# What does this target ask of a nanobody? A self-test

The site poses a mixed chemical problem. A greasy pocket lies beside loops whose backbone can form hydrogen bonds, and next to both runs a helix carrying positive, negative and neutral polar side chains. A binder has to fill the pocket without stranding charge in it, while also satisfying the polar groups around the rim.

The target is the Activator of Hsp90 ATPase homologue 1/2-like C-terminal domain-containing protein from Amycolatopsis taiwanensis, and the binder is a nanobody. Every structure here, and every verdict on binding, comes from a model's computed judgement of the interface, not from an experiment.

Target sequence: MSEDLTVIHIDQFYAHRPATVWRALTEPELISRWLMPVENFRLEVGHKYTMRGTPMPAAEFSGTVAAEILAIDPERLLRISWQDAAHQAPGRFTITWRLEPEGTGTRMFLEHEGFDPDLPQHLRSREIMSDGWQRIQRQLGEALATI

Starting nanobody: QVQLVESGGGLVQAGGSLRLSCAVSGRTSRILIMGWFRQAPGKEREFVAGILVSVGDTYVADSAKGRFTISRDNAKNSVYLQMDSLKPEDTALYYCAATEGNPFRWLGDAERYTYWGQGTQVTVSS

This is the structural model for those sequences.
């Protein structure tokens, strides 16, 4: 089956309960350990906040993400919008984390939607972001070990 | 499984130049970011410069902007810090560091780096 170039799908098992993984997704000091430092974060649908990271001109990423919480199902699903705050590639990106119990642990599914495969820039940034999310999932596992 | 060896430090007069080298060996294919940090006596370790090795984007701290340049030689698995217009306040122990980690995290956070060299001393006299 050919790869769907409009989306990134990744899943990862963590040897931690869904409640613990949920804390890492939703507590600002924990988010900062595995994803990006957050500013003005509150876990409330419709709440807008900022994440600050490293600029990556090759991915046309300014280093600042404007995010909005789109959906919350405690310990099961968090969905956010993801927009580059500099509007260099104004985002219609949606990031969804979904958690399912698996044995005594958790399987987390990540979905990053909004890529247009007809735009060469989006093809390139999708490749960079896909590699990035795989590395970020590793860091989430490391952060979970510290809770 | 990654080893970093710095070289090129020494004593230099203010206004002078030095080129630091960091030879990288071992299991290097997963390294995402290489960086240079420095620590002066009585101060915390601070970020100097970094490079995202897969795409070549470089980053330089404000205190060194316009004076220091980071670069990479892919064939030699080496990273360099060219330091021009050196000042006495640049005196410090300079460390090479590497991480396989998250590309979005601020690369100037020393705690994110897994691999560290032993450091090379740079002393800038007036």
């Amino acid at each position: 089956m050919s790869e769907d170039l409009t989306v990134i799908h990744i899943d990862q098992f963590y040897a931690h309960r869904p409640a613990t993984v949920w804390r890492a997704l939703t507590e600002p000091e924990l988010i900062s350990r595995w994803l990006m430092p957050v500013e003005n974060f509150r876990l409330e649908v419709g709440h807008k906040y900022t994440m600050r990271g490293t600029p990556m001109p090759a991915a046309e990423f300014s280093g600042t993400v404007a995010a909005e919480i789109l959906a919350i199902d405690p310990e099961r699903l968090l969905r956010i919008s993801w927009q580059d705050a500099a509007h260099q590639a104004p985002g219609r990106f949606t990031i969804t984390w979904r958690l399912e119990p698996e044995g005594t642990g958790t399987r987390m599914f990540l979905e990053h939607e909004g890529f247009d495969p007809d735009l060469p820039q989006h093809l390139r940034s999708r490749e960079i972001m896909s590699d990035g999310w795989q590395r970020i999932q590793r860091q989430l596992g490391e952060a979970l070990a510290t809770i | 499984q990654v080893q970093l060896v710095e070289s090129g430090g020494g004593l230099v007069q203010a206004g002078g130049s030095l080129r630091l080298s960091c030879a990288v060996s071992g299991r290097t294919s997963r390294i995402l970011i290489m960086g240079w940090f420095r620590q002066a006596p009585g101060k915390e370790r601070e970020f100097v410069a970094g490079i995202l090795v897969s795409v070549g984007d470089t980053y330089v701290a404000d205190s060194a902007k316009g004076r220091f340049t980071i670069s990479r030689d892919n064939a030699k698995n080496s990273v360099y810090l060219q330091m021009d217009s050196l000042k006495p306040e640049d005196t410090a122990l300079y460390y090479c560091a590497a991480t396989e980690g998250n590309p979005f995290r601020w690369l100037g956070d020393a705690e994110r780096y897994t691999y560290w060299g032993q450091g090379t001393q740079v002393t800038v006299s007036s």

Residues are numbered sequentially along each chain shown, not by an antibody scheme. In the starting model, the binder's CDR3 places Phe104 among the target's Met36, Met56, Phe61, Met129 and Ile136. CDR2 lies along target residues 54 to 58, and CDR1 meets the target's Arg135. Each design below changes the parent sequence, meaning the best one so far. Try to answer before reading on.

## Leu52→Ile

Q: Is the Leu52→Ile variant a weaker or stronger partner for the target?

A: Stronger, the model predicts, so Ile52 is carried forward. This CDR2 residue touches the target's Met56 both before and after, so its own contacts do not explain the gain. Elsewhere, the binder's Asp57 picks up contact with the target's Ala58, while Leu107 loses contact with Thr54.

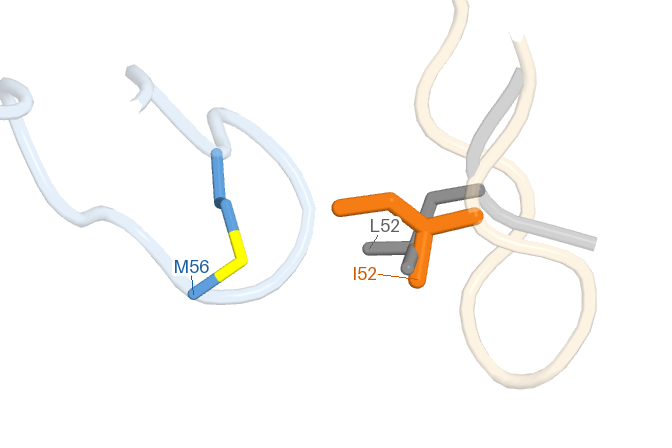
Close-up of Leu52→Ile beside the target's Met56, with the old side chain in grey, the new one in orange and the target in blue. In every panel, a dashed line is a polar contact in that particular model; some don't hold up in repeat predictions, and the text doesn't count them.

## Asp57→Ile, Gly101→Asn and Phe104→Tyr

Q: What happens to binding of the target when the binder carries Asp57→Ile, Gly101→Asn and Phe104→Tyr together?

A: Binding is predicted to deteriorate badly, and the parent sequence stays. Asp57 in CDR2 touches the target's Met56, Pro57 and Ala58, and its side chain hydrogen-bonds to Ala58's backbone. In CDR3, Gly101 only grazes Arg135, while Phe104 fills the greasy pocket. The model cannot place any of the three replacements reliably. Isoleucine cannot make aspartate's hydrogen bond, which may contribute, but the design does not separate the three effects.

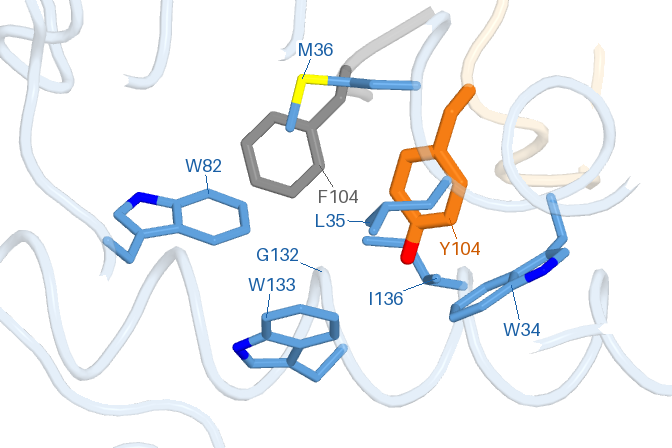
Close-up of Phe104→Tyr, laid onto the earlier design's pose, with the target's Trp34, Leu35, Met36, Trp82, Gly132, Trp133 and Ile136.

## Asp57→Arg

Q: Quick question: does Asp57→Arg make the binder bind the target better?

A: No, it is predicted to bind far worse, and Asp57 stays. The aspartate's contacts with the target's Met56, Pro57 and Ala58, including the hydrogen bond to Ala58's backbone, have no dependable replacement in the model. Arginine is much longer and carries the opposite charge, so it probably cannot take over the role of a short acid here.

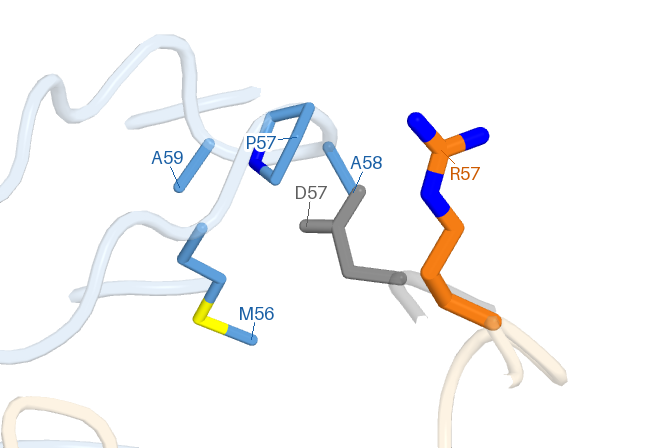
Close-up of Asp57→Arg with the target's Met56, Pro57, Ala58 and Ala59.

## Leu32→Phe

Q: Does the Leu32→Phe variant hold on to the target more tightly?

A: Seemingly not; its grip is predicted to loosen, and Leu32 is kept. This CDR1 leucine rests against the target's Arg135. The model gives phenylalanine no settled position, so the cause is uncertain, though the larger ring may fit poorly in the space available.

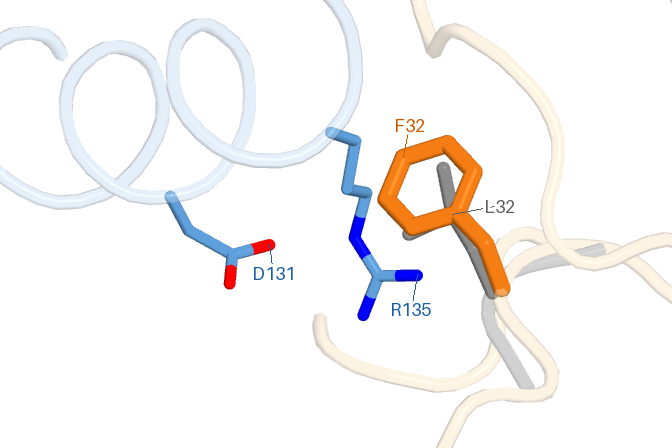
Close-up of Leu32→Phe with the target's Asp131 and Arg135.

## Arg105→Leu

Q: Does Arg105→Leu impair binding of this binder to the target?

A: No, it is predicted to improve binding by a large margin, and Leu105 joins the parent sequence. In CDR3, the arginine's side chain hydrogen-bonds to the backbone of the target's Ser32 and Arg33. Leucine gives that up and touches Gln139 instead, while residue 105's own backbone keeps its hydrogen bond to Thr54. Probably, a nonpolar side chain is cheaper to bury here than a charged one.

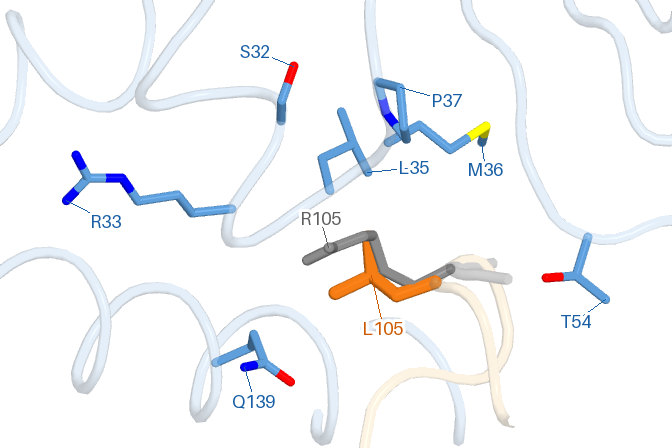
Close-up of Arg105→Leu with the target's Ser32, Arg33, Leu35, Met36, Pro37, Thr54 and Gln139.

## Asp57→Ser, Tyr59→Asp and Leu105→Met

Q: Is complex formation with the target favoured or disfavoured by Asp57→Ser, Tyr59→Asp and Leu105→Met together?

A: Disfavoured, according to the prediction, so none is kept. Ser57 still touches the target's Met56 but loses Pro57 and Ala58. Asp59 loses the tyrosine's hydrogen bond to Pro55's backbone and nearly all its contact with Thr54. Met105 keeps its backbone bond to Thr54 but leaves Gln139. A new salt bridge between the binder's Glu100 and the target's Arg135 does not make up the difference. The lost polar contacts in CDR2 may matter, but the blame cannot be divided.

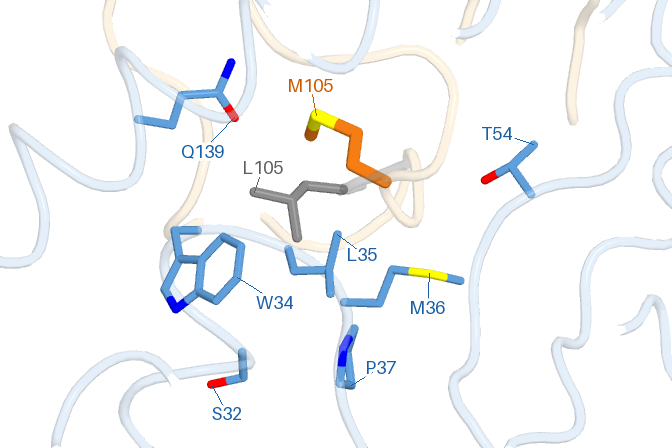
Close-up of Leu105→Met with the target's Ser32, Trp34, Leu35, Met36, Pro37, Thr54 and Gln139.

## Val55→Leu

Q: Is the Val55→Leu variant a weaker or stronger partner for the target?

A: Stronger, by the model's estimate, and Leu55 is carried forward. In CDR2, Val55 touches the target's Ile128, whereas Leu55 lies against Met56 and Ala59. The longer greasy side chain probably covers more of this nonpolar surface.

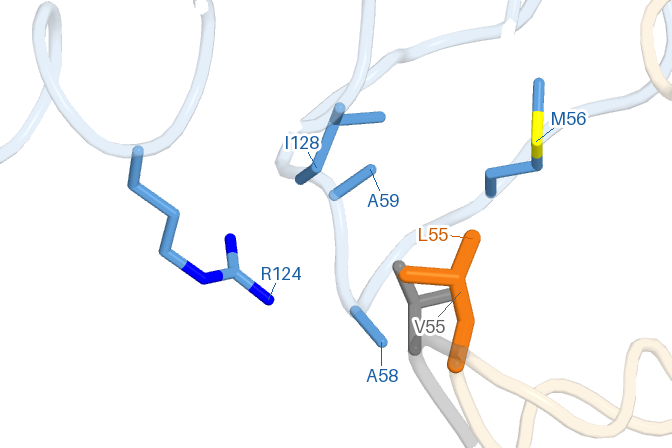
Close-up of Val55→Leu with the target's Met56, Ala58, Ala59, Arg124 and Ile128.

## Phe104→Val

Q: What happens to binding of the target when the binder carries Phe104→Val?

A: Binding is predicted to deteriorate sharply, and Phe104 stays. The phenylalanine sits among the target's Met36, Met56, Phe61, Trp82, Met129 and Ile136, and its backbone bonds to Thr54. Valine is also greasy, but the model finds no reliable position for it. It is smaller and lacks the aromatic ring, so it probably leaves the pocket underfilled.

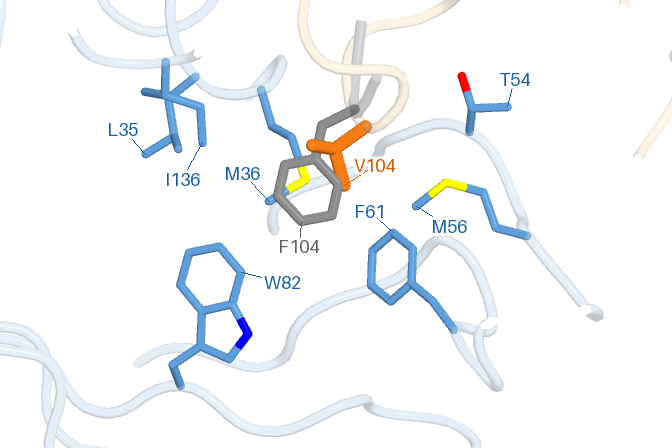
Close-up of Phe104→Val with the target's Leu35, Met36, Thr54, Met56, Phe61, Trp82 and Ile136.

## Gly101→Trp

Q: Quick question: does Gly101→Trp help the binder bind the target?

A: No, it is predicted to bind far worse, and the glycine is retained. Gly101, in CDR3, only brushes the target's Arg135 and Gln139. The tryptophan's position is unresolved, but exchanging the smallest residue for the largest probably disturbs the fit.

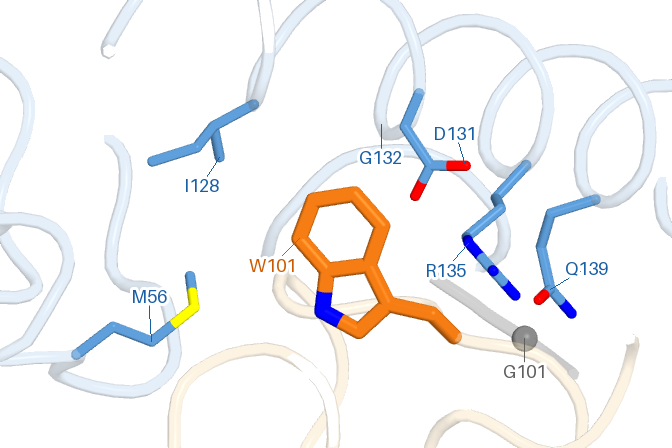
Close-up of Gly101→Trp, laid onto the earlier design's pose, with the target's Met56, Ile128, Asp131, Gly132, Arg135 and Gln139.

## Gly101→Asp

Q: Does the Gly101→Asp variant hold on to the target more tightly?

A: Seemingly not; a looser grip is predicted, and Gly101 remains. The new aspartate comes close to the target's Glu142, which is also negative. Repulsion between the two is a likely reason for the loss.

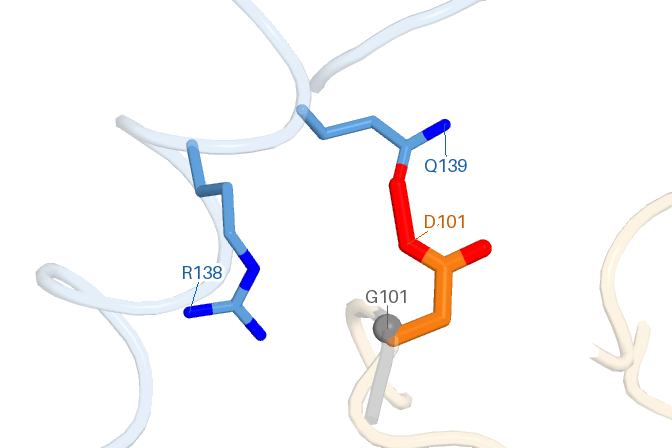
Close-up of Gly101→Asp with the target's Arg138 and Gln139.

## Leu105→Gln

Q: Does Leu105→Gln impair binding of this binder to the target?

A: Yes, binding is predicted to be impaired, and Leu105 stays. Glutamine gains side-chain hydrogen bonds to the backbone of the target's Ser32 and Arg33, plus one to Gln139, and residue 105 keeps its backbone bond to Thr54. It loses leucine's contact with Trp34. More hydrogen bonds do not bring a better prediction, perhaps because burying a polar side chain here costs more than they return.

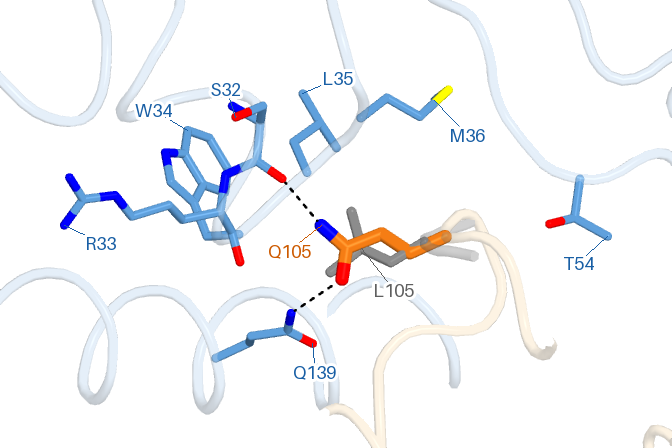
Close-up of Leu105→Gln with the target's Ser32, Arg33, Trp34, Leu35, Met36, Thr54 and Gln139.

## Ile52→Leu, Phe104→Asp and Leu105→Lys

Q: Is complex formation with the target favoured or disfavoured by Ile52→Leu, Phe104→Asp and Leu105→Lys together?

A: Strongly disfavoured, on the model's reckoning, and the parent sequence is unchanged. Ile52 touches the target's Met56, Phe104 fills the pocket, and Leu105 meets Trp34 and Gln139. None of the replacements has a trustworthy position. Two of them put charge where greasy side chains had been, a likely problem, though the shares of the loss cannot be separated.

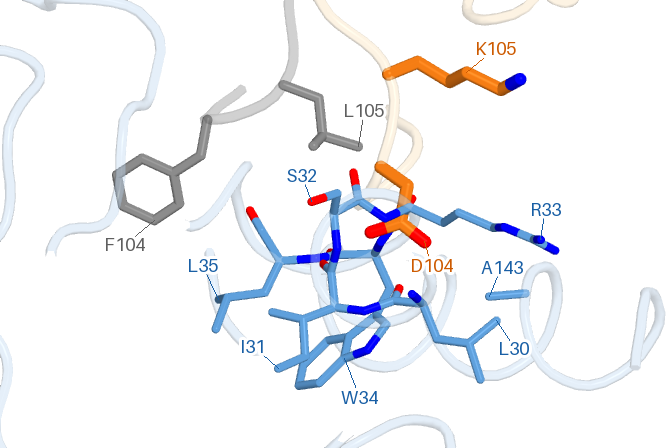
Close-up of Phe104→Asp and Leu105→Lys, laid onto the earlier design's pose, with the target's Leu30, Ile31, Ser32, Arg33, Trp34, Leu35 and Ala143.

## Asp57→Tyr

Q: Is the Asp57→Tyr variant a weaker or stronger partner for the target?

A: Much weaker, it is predicted, so Asp57 stays. Tyr57 keeps contact with the target's Met56 but loses Pro57, Ala58 and the hydrogen bond to Ala58's backbone. Its neighbours suffer too: Leu55 leaves Met56 and Ala59, and Tyr59 loses its bond to Pro55's backbone. The bulky ring probably displaces this part of CDR2. A new salt bridge from the binder's Glu100 to the target's Arg138 does not compensate.

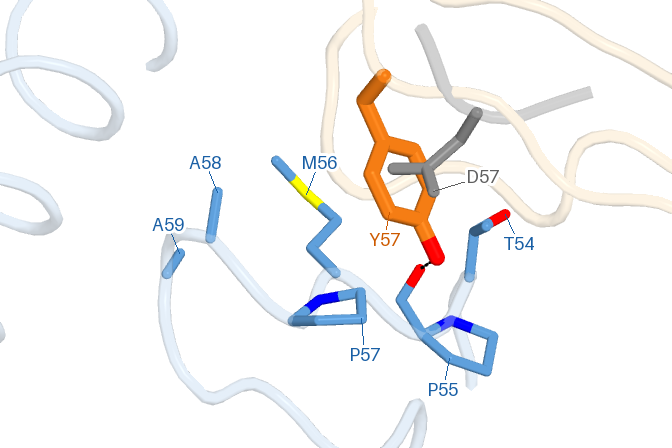
Close-up of Asp57→Tyr with the target's Thr54, Pro55, Met56, Pro57, Ala58 and Ala59.

## Leu55→Ile, Tyr59→Phe and Arg112→Lys

Q: What happens to binding of the target when the binder carries Leu55→Ile, Tyr59→Phe and Arg112→Lys together?

A: Binding is predicted to deteriorate greatly, and all three substitutions are dropped. Leu55 touches the target's Met56 and Ala59, Tyr59 bonds to Pro55's backbone through its side chain, and Arg112 only skims Gln139. The new side chains are not placed with confidence. Phenylalanine lacks tyrosine's hydroxyl and so cannot make that bond, one possible factor among three.

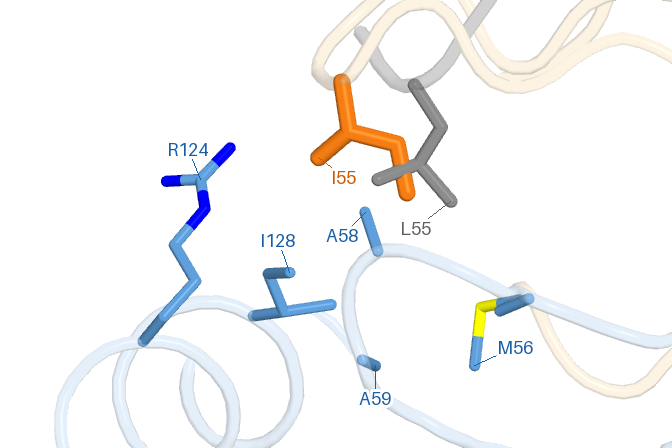
Close-up of Leu55→Ile with the target's Met56, Ala58, Ala59, Arg124 and Ile128.

## Asp57→Phe, Asn102→Phe and Phe104→Thr

Q: Quick question: do Asp57→Phe, Asn102→Phe and Phe104→Thr together improve binding to the target?

A: No, far worse binding is predicted, and the parent sequence stands. Asp57 and Asn102 both use their side chains to bond to target backbone, at Ala58 and at Trp34 and Leu35 respectively, while Phe104 occupies the pocket. The model is unsure where any replacement goes. Greasy rings replace polar groups and a small polar residue replaces the ring, a probable mismatch overall, but no single change can be blamed.

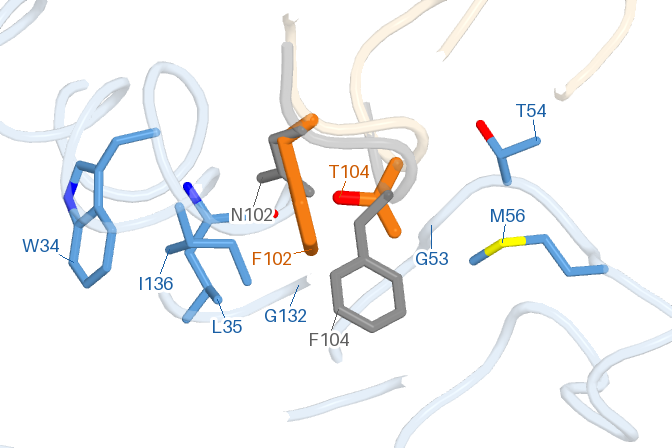
Close-up of Asn102→Phe and Phe104→Thr, laid onto the earlier design's pose, with the target's Trp34, Leu35, Gly53, Thr54, Met56, Gly132 and Ile136.

## Asn102→Leu

Q: Does the Asn102→Leu variant hold on to the target more tightly?

A: Seemingly not; its grip is predicted to loosen considerably, and Asn102 stays. The asparagine's side chain hydrogen-bonds to the backbone of the target's Trp34 and Leu35 and touches Ile136 and Gln139. Leucine is similar in size but cannot form those bonds, which probably contributes, although its modelled position is uncertain.

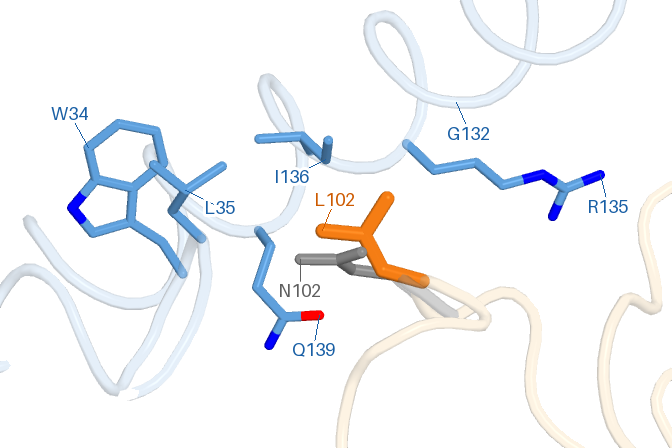
Close-up of Asn102→Leu, laid onto the earlier design's pose, with the target's Trp34, Leu35, Gly132, Arg135, Ile136 and Gln139.

## Phe104→Trp

Q: Does Phe104→Trp impair binding of this binder to the target?

A: Yes, severe impairment is predicted, and Phe104 remains. Yet Trp104 keeps every pocket contact and the backbone bonds to Thr54, and adds the target's Leu35 and Trp133. Its own contacts therefore do not explain the loss. Elsewhere, the binder's Leu55 parts from Met56 and Ala59, so the larger side chain may be disturbing the fit around it.

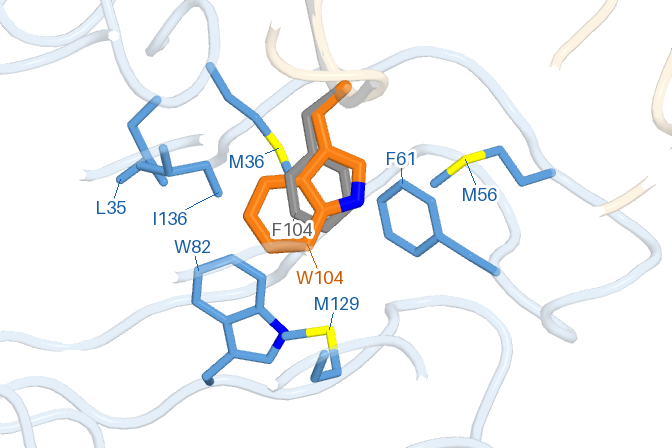
Close-up of Phe104→Trp with the target's Leu35, Met36, Met56, Phe61, Trp82, Met129 and Ile136.

## Leu32→Asn, Glu100→Asp and Gly101→Arg

Q: Is complex formation with the target favoured or disfavoured by Leu32→Asn, Glu100→Asp and Gly101→Arg together?

A: Favoured, the model predicts, and all three are carried forward. Asn32 still touches the target's Arg135. Asp100 forms a salt bridge with Arg138, and Arg101 forms one with Glu142 while touching Gln139. Asn102 loses its side-chain bonds to the backbone of Trp34 and Leu35. The paired opposite charges probably help, but the design does not show which substitution matters most.

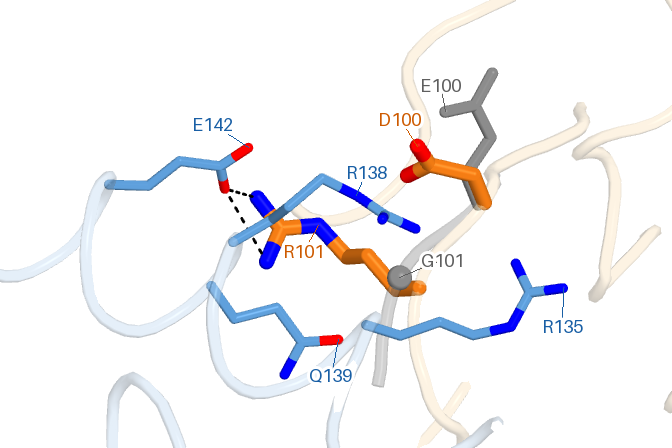
Close-up of Glu100→Asp and Gly101→Arg with the target's Arg135, Arg138, Gln139 and Glu142.

## The best design

This last variant is the best overall, and is predicted to be a far stronger binder than the starting nanobody. It carries Leu32→Asn, Leu52→Ile, Val55→Leu, Glu100→Asp, Gly101→Arg and Arg105→Leu.

Final nanobody: QVQLVESGGGLVQAGGSLRLSCAVSGRTSRINIMGWFRQAPGKEREFVAGIIVSLGDTYVADSAKGRFTISRDNAKNSVYLQMDSLKPEDTALYYCAATDRNPFLWLGDAERYTYWGQGTQVTVSS

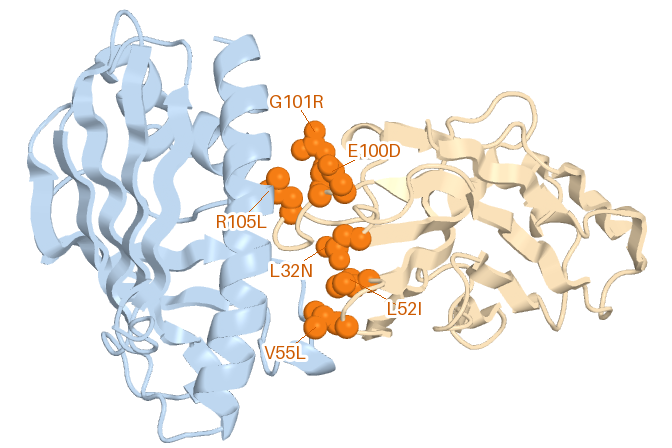
The whole final complex, with the target in pale blue, the binder in pale orange and the side chains that differ from the start as orange spheres.

## What this target wants from a binder

The predictions favour phenylalanine at binder position 104, in the pocket formed by the target's Met36, Met56, Phe61, Trp82, Met129 and Ile136. Valine and tryptophan each fare far worse alone; tyrosine, aspartate and threonine fail only in company, so their own effects are less certain.

At 105, near the target's Trp34 and Leu35, they favour leucine over arginine or glutamine. Position 57 calls for aspartate beside Ala58: arginine and tyrosine are both poor alone. In the same loop, leucine at 55 is preferred to valine, and isoleucine at 52 to leucine. Tyr59 is best kept, though its replacements were tried only in groups.

Along the helix, charge should be matched. Near the target's Glu142, aspartate at 101 is disfavoured and so is bulky tryptophan, while arginine appears in the best design. Aspartate at 100 can pair with Arg138. Both favourable changes arrived together with Asn32, so their separate worth is unknown. Asn102 is preferred to leucine, but its side-chain bonds are absent from the best model, so they cannot be its whole value.

Above all, the predictions advise against burying charge in the greasy centre, and against judging a substitution by its number of contacts alone.